Designing a minibinder against a Bacteroidota activator of HSP90 ATPase

The target is an activator of HSP90 ATPase from Bacteroidota, possibly a single domain of the protein.

Target sequence: MQNEIKQTWSFPQPPQEVWEYLTKPDLLEQWLGKTDFQPTVGHKFRFVSPYCNDSYCEVLEVVPFTRLSFSWQKRSLKDDKPFNSKVVWTLVPKPNGTELQLVHNGFTALEDLDGHDKGWIACAKQLEELLNTVES

Starting binder: ERERERERERIGEELARTLERLSRYLEEAEREGEKGGLDDYLVQVDELEEAMERHPHHHFKHPFYDFLAVFSLRVRARKLLAQ

Predicted starting complex, target first:
Amino acid sequence: MQNEIKQTWSFPQPPQEVWEYLTKPDLLEQWLGKTDFQPTVGHKFRFVSPYCNDSYCEVLEVVPFTRLSFSWQKRSLKDDKPFNSKVVWTLVPKPNGTELQLVHNGFTALEDLDGHDKGWIACAKQLEELLNTVES
Amino acid sequence: ERERERERERIGEELARTLERLSRYLEEAEREGEKGGLDDYLVQVDELEEAMERHPHHHFKHPFYDFLAVFSLRVRARKLLAQ
Repeated sequence: MQNEIKQTWSFPQPPQEVWEYLTKPDLLEQWLGKTDFQPTVGHKFRFVSPYCNDSYCEVLEVVPFTRLSFSWQKRSLKDDKPFNSKVVWTLVPKPNGTELQLVHNGFTALEDLDGHDKGWIACAKQLEELLNTVES
Repeated sequence: ERERERERERIGEELARTLERLSRYLEEAEREGEKGGLDDYLVQVDELEEAMERHPHHHFKHPFYDFLAVFSLRVRARKLLAQ
């Protein structure tokens, strides 16, 4: 049974620069959502949504420039009951940039899995545009 | 180039307005128990999702949450229609 999202995205910047877009609230807001994120294990934070329920999160792991993990609690689209999930962002250095590996697991309803999968694709494409925009 | 950027902004604003309109419509329908028009409503939700997928560079303040909202509208509308 599929219960996780796995996506891979590539950027021309080094991991240090990509890391800023994963960990600074003003940069996170440009592609994912308004937040009070801080990269400190145990820090509780939110991503704010005007259209649906907020995501309530806690930082689980910080390995600078390499990996960030946090919990992700939302109310299910299926039955409006809370579910707990986990997001892991891993940066892998590449000769010409950085690969972001995104894993989100803990889904118990297909509606939540499908919605989050499309949501991650949409915001990751926004991040790709921000980071891959070169003067043309 | 600037024309492409303005077009992306305009498209994003149009999608956001559509999402807001559909959200308000469903809130009112839920409040009143009104089921008329929900079949057409669901078509509009599908059209919004397709437009969002065609325009992955839309300027949205909340691209992640826009898609979650679309899925929420669909689930809620189907629930109301089935009652």

All structures and binding changes here are a model's predictions, not experimental observations.

The first round is Glu53Met, in the binder's second helix, where the glutamate forms a salt bridge with the target's Lys118. Placed in the parent, meaning the best design so far, the mutation is predicted to shift binding unfavorably. Methionine finds no steady partner, and binder His62 loses the target's Pro50. The missing charge pair is the likely cost, and the parent stays.

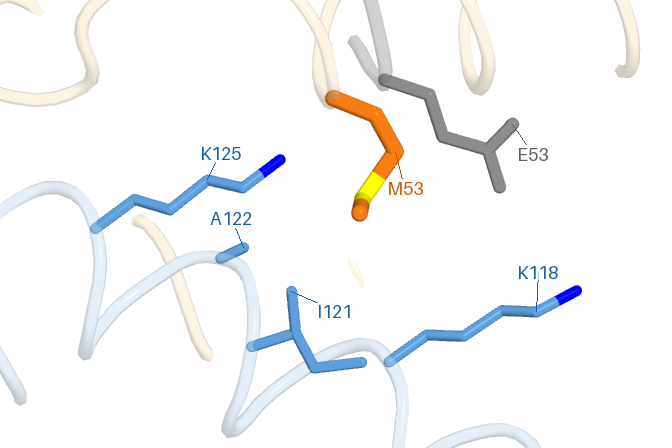
Glu53Met beside target Lys118, Ile121, Ala122 and Lys125, with the old side chain gray, the new one orange and the target's residues blue. Throughout, dashed lines are the polar contacts of just the one model drawn; some don't hold up in repeat predictions, and the text doesn't count them.

Round two, Glu49Arg, changes another glutamate in that helix that pairs with the target's Lys118. Predicted affinity goes down. Arginine makes no lasting contact, and binder Glu53 loses its bridge too, although binder Arg74 gains one with target Asp114. A positive charge probably sits poorly near the lysine.

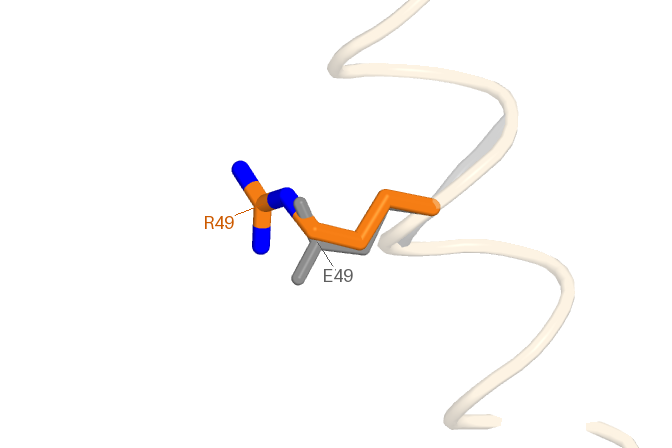
Glu49Arg, with the old binder laid onto the new pose and no target residue near enough to draw.

Round three is Tyr65Phe, in the binder's third helix. The tyrosine packs against target Phe47, Ser49 and Cys52 and hydrogen-bonds to Ser55. The modelled variant holds on about as tightly as the parent, which is kept. Phenylalanine retains those neighbors without the hydrogen bond and adds Trp72, so the ring seems to matter more than the hydroxyl.

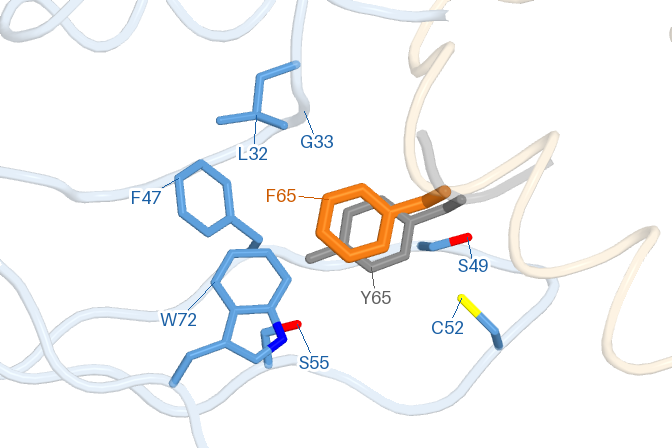
Tyr65Phe among target Phe47, Ser49, Cys52, Ser55 and Trp72.

Round four makes Phe64Glu next door, where the ring fills a pocket formed by the target's Leu32, Trp72, His116, Gly119, Trp120 and Cys123. In the prediction, this seems to hurt binding badly. The model cannot place the binder with confidence, so no new contacts can be read. Burying a charge in such an oily pocket is probably too costly.

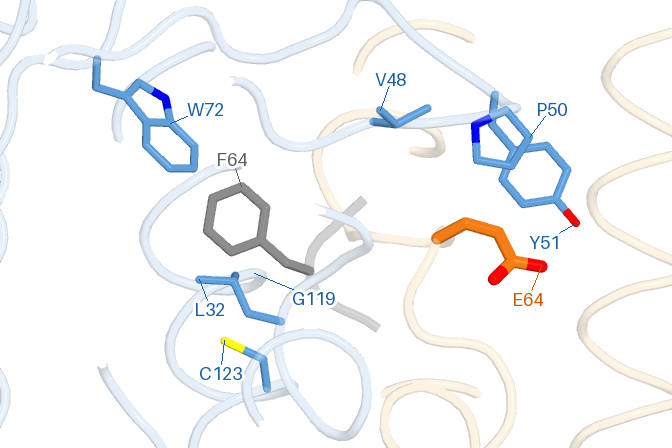
Phe64Glu laid onto the earlier design's pose, near target Leu32, Trp72, Gly119 and Cys123.

Round five is Phe71Lys, further along the third helix, where the ring lies against target Asp114, Gly115 and Lys118. On this prediction, binding would be essentially no different, and the parent stays. Lysine keeps Gly115 and reaches Leu77. Binder Glu49 loses its salt bridge, while binder Glu20 and Ser23 pick up the target's Tyr51, so gains and losses may cancel.

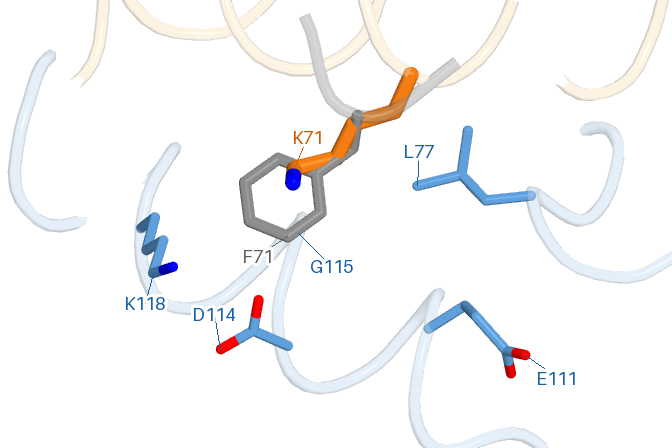
Phe71Lys near target Leu77, Asp114, Gly115 and Lys118.

Round six, Ser72Trp, replaces a third-helix serine that only grazes the target's Leu77. With it, the computed verdict for binding is impairment. Tryptophan packs against target Cys52, Leu77 and Asp80, but binder His62 loses Pro50. The extra contact may come at the expense of the overall fit.

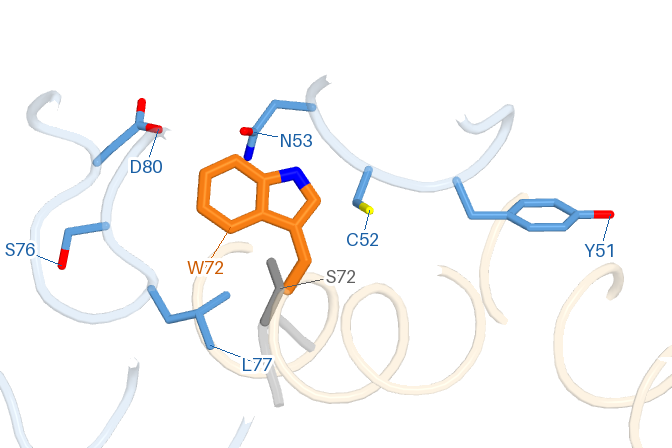
Ser72Trp near target Cys52, Leu77 and Asp80.

Round seven, Phe64Tyr, returns to the ring in the target's pocket around Leu32, Trp72 and Trp120. Placed in the parent, it shifts predicted binding sharply for the worse. Tyrosine touches the same residues and even hydrogen-bonds to the target's His116. That bond probably cannot repay the cost of fitting a polar hydroxyl into a snug, largely nonpolar space.

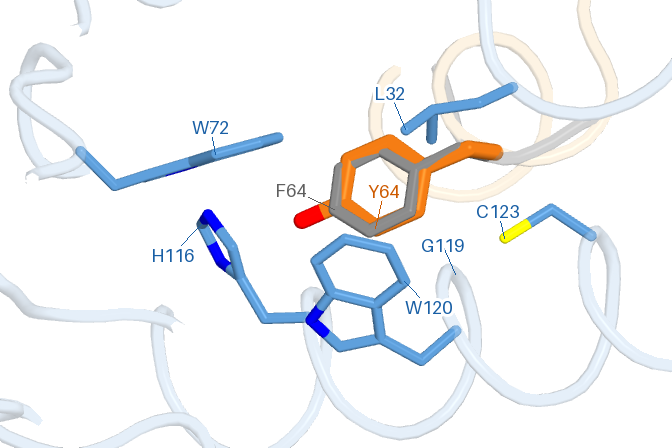
Phe64Tyr among target Leu32, Trp72, His116, Gly119, Trp120 and Cys123.

Round eight is Pro56Thr, in the loop before the binder's third helix, where proline just brushes the target's Lys125. Predicted affinity stays about the same, and the parent is retained. Threonine rests against Lys125 and Ala122, while binder Pro63 trades Ala122 for Trp31. The rearrangement seems to bring no net gain.

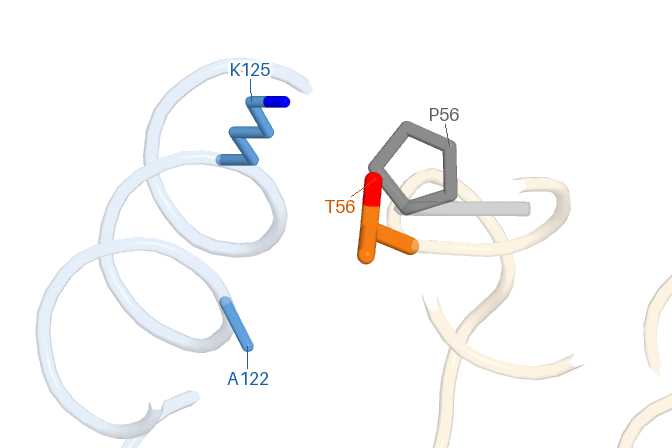
Pro56Thr beside target Ala122 and Lys125.

Round nine is Phe64Leu, again replacing the ring that spans the target's pocket from Leu32 to Cys123. Afterward, the binder is predicted to hold on more tightly than the parent does. Leucine keeps the pocket contacts except Cys123, and binder Glu53 now also packs against target Lys118. A smaller, fully nonpolar side chain may let the helix settle more comfortably. This variant becomes the parent.

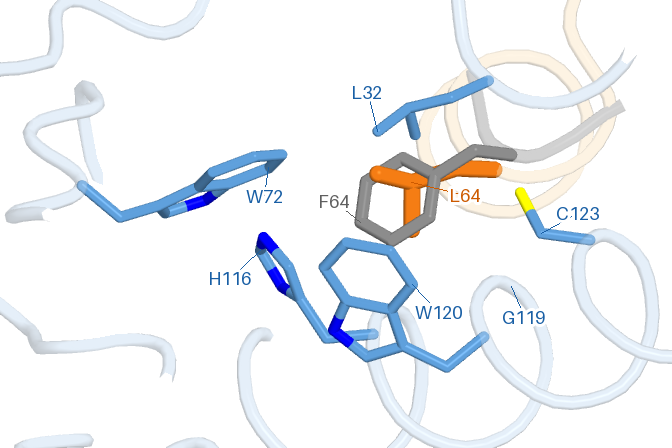
Phe64Leu among target Leu32, Trp72, His116, Gly119, Trp120 and Cys123.

Round ten, Phe71Leu, makes the same swap at the ring lying on target Asp114, Gly115 and Lys118. The model suggests that it hurts binding severely. Leucine leaves that patch for Leu77 and Glu111, and binder Glu49 ends up near the like-charged target Asp114. Phenylalanine and lysine both reach Gly115, so the shorter, branched leucine may fail to cover that stretch of helix.

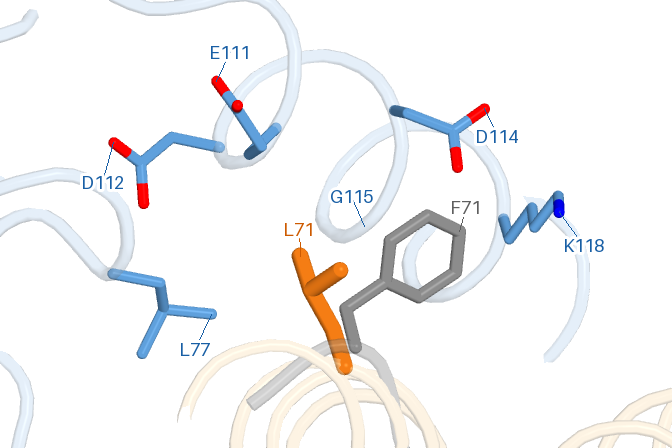
Phe71Leu near target Leu77, Glu111, Asp114, Gly115 and Lys118.

Round eleven is Pro63Ser, at the start of the binder's third helix, where proline packs against target Ala122, Cys123 and Gln126. On this prediction, binding would be weaker. Serine keeps Ala122 and Cys123 but loses Gln126, and binder Glu53 stops packing on Lys118. Proline probably supplies both a nonpolar surface and a rigid start to the helix.

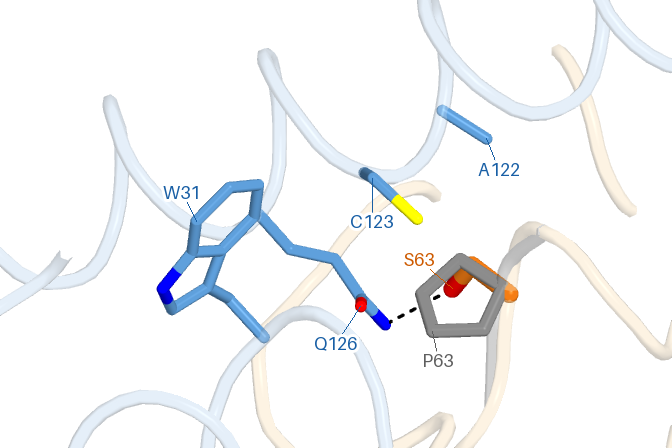
Pro63Ser near target Trp31, Ala122, Cys123 and Gln126.

Round twelve, His62Tyr, alters the adjacent loop residue, which rests on the target's Pro50. The predicted verdict for binding is improvement. Tyrosine keeps Pro50 and extends to Glu29, Leu32, Gly33 and Ser49, while binder Glu20 gains contact with target Tyr51. The larger ring likely covers surface beside the pocket that histidine left unused. This variant is the new parent, carrying Phe64Leu with it.

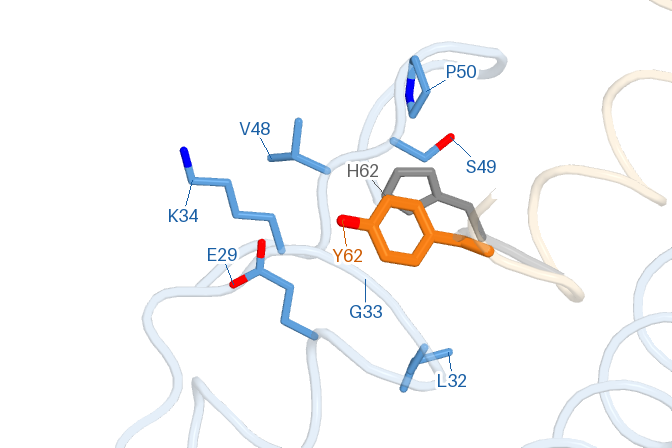
His62Tyr near target Glu29, Leu32, Gly33, Ser49 and Pro50.

Round thirteen is Ser72Val, at the serine that lightly touches the target's Leu77. In the parent, it shifts computed binding very unfavorably. Valine packs on Leu77 and nothing else changes, so the contacts do not explain the drop. Both replacements tried here are larger and more hydrophobic than serine, which hints at a preference for something small and polar.

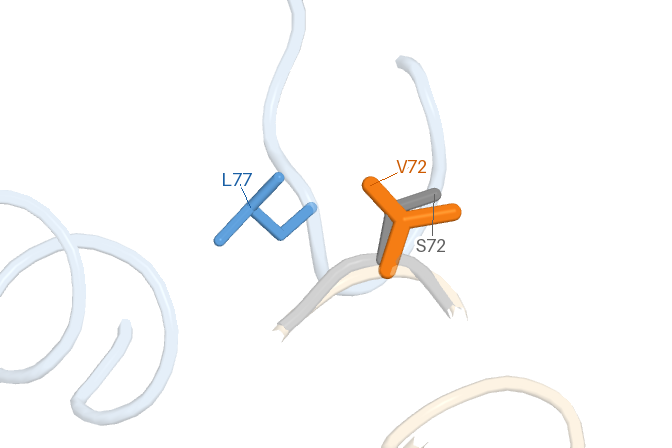
Ser72Val beside target Leu77.

Round fourteen, Ala69Val, enlarges a third-helix residue that packs against the target's Tyr51. Predicted affinity is roughly unchanged, and the parent stays. Valine still touches Tyr51, but binder Leu19 and Glu20 lose it, and binder Tyr62 loses target Leu32. The added bulk may simply displace other contacts.

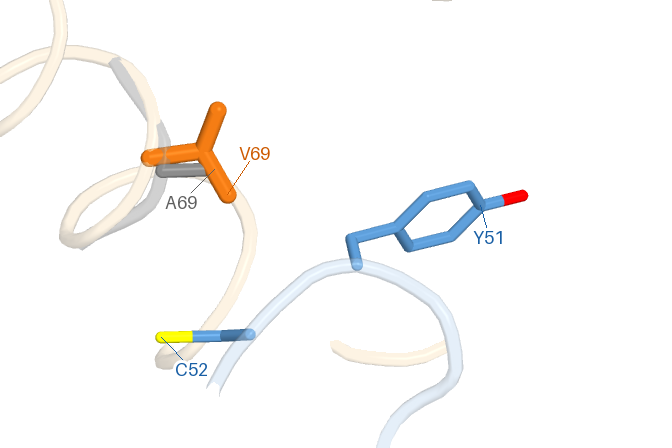
Ala69Val beside target Tyr51 and Cys52.

Round fifteen is Glu49Gln, which removes the charge from a second-helix partner of the target's Lys118. The variant is expected to hold on about as tightly as the parent, and is not carried forward. Glutamine makes only glancing contact with the lysine. This bridge therefore looks dispensable, and arginine's earlier penalty more likely came from its positive charge or size.

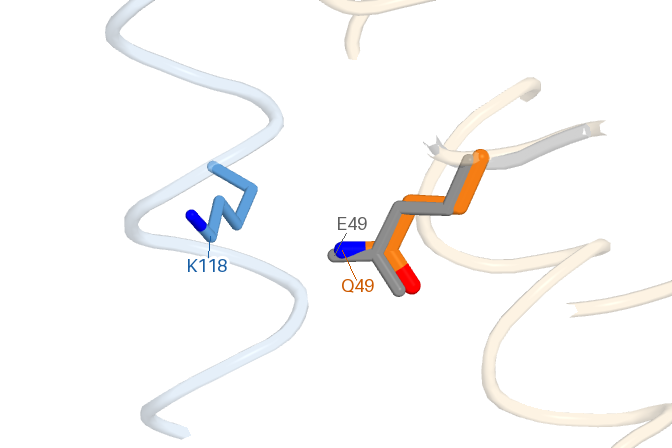
Glu49Gln beside target Lys118.

Round sixteen, Pro63Asp, revisits the proline resting on target Ala122, Cys123 and Gln126. In the model, it appears to hurt binding greatly. Aspartate abandons those residues for Leu32 and Gly33, both of which binder Tyr62 loses. As with serine, proline's shape is gone, and a charge at the rim of the hydrophobic pocket probably adds to the cost.

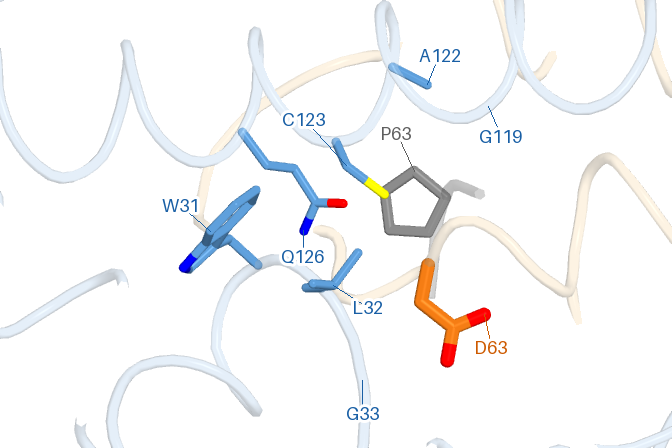
Pro63Asp near target Leu32, Gly33, Ala122, Cys123 and Gln126.

Round seventeen is Pro56Glu, at the loop proline that in this parent packs against the target's Lys125. On this prediction, binding would be about the same, so the parent stands. Glutamate adds a salt bridge to Lys125, but binder Arg8 loses its bridge to target Glu129, and binder Glu20 loses Tyr51. One charge pair seems to be traded for another.

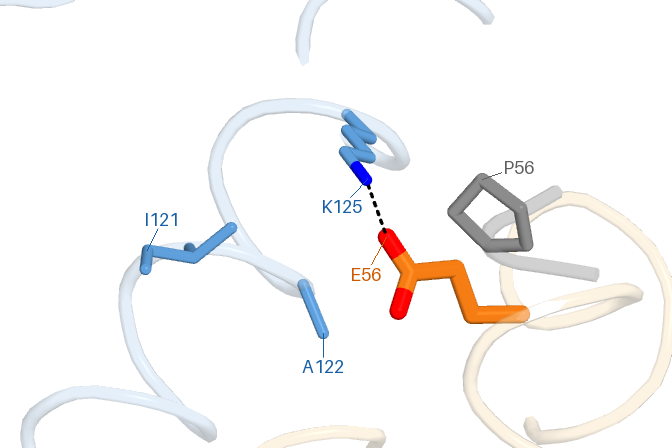
Pro56Glu near target Ile121, Ala122 and Lys125.

The best design overall is the starting binder with Phe64Leu and His62Tyr. It is predicted to bind far better than the start, with a confidently modelled interface.

Final binder: ERERERERERIGEELARTLERLSRYLEEAEREGEKGGLDDYLVQVDELEEAMERHPHHHFKYPLYDFLAVFSLRVRARKLLAQ

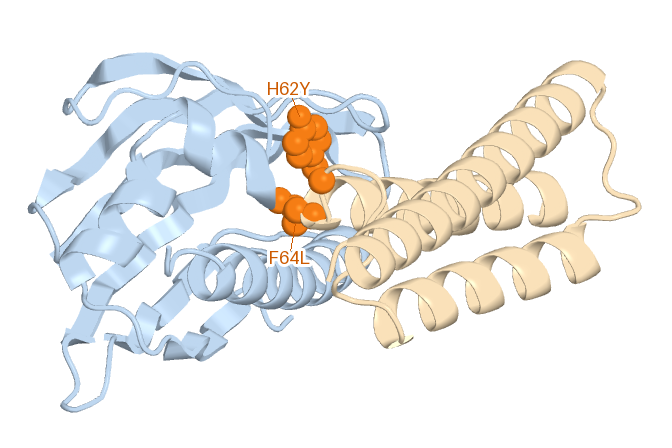
The whole final complex, with the target pale blue, the binder pale orange and the side chains that differ from the start as orange spheres.

The predictions favor an interface carried by the binder's third helix and the loop leading into it. Position 64 wants a nonpolar side chain in the target's pocket around Leu32, Trp72 and Trp120, with leucine ahead of phenylalanine. Beside it, the model prefers proline at 63 and tyrosine at 62, and accepts either tyrosine or phenylalanine at 65. Position 71 does best with a side chain that reaches the target's Gly115, as phenylalanine and lysine do. Binder Phe67, Leu68 and Val75 also pack against the target, but go untested.

Around that core, the predictions favor glutamate at 53 to pair with the target's Lys118, glutamate or glutamine at 49, and serine at 72, while 56 and 69 tolerate the changes tried. They argue against a charge or hydroxyl at 64, serine or aspartate at 63, leucine at 71, arginine at 49, methionine at 53, and valine or tryptophan at 72. An added contact, hydrogen bond or salt bridge is not enough by itself to improve predicted binding.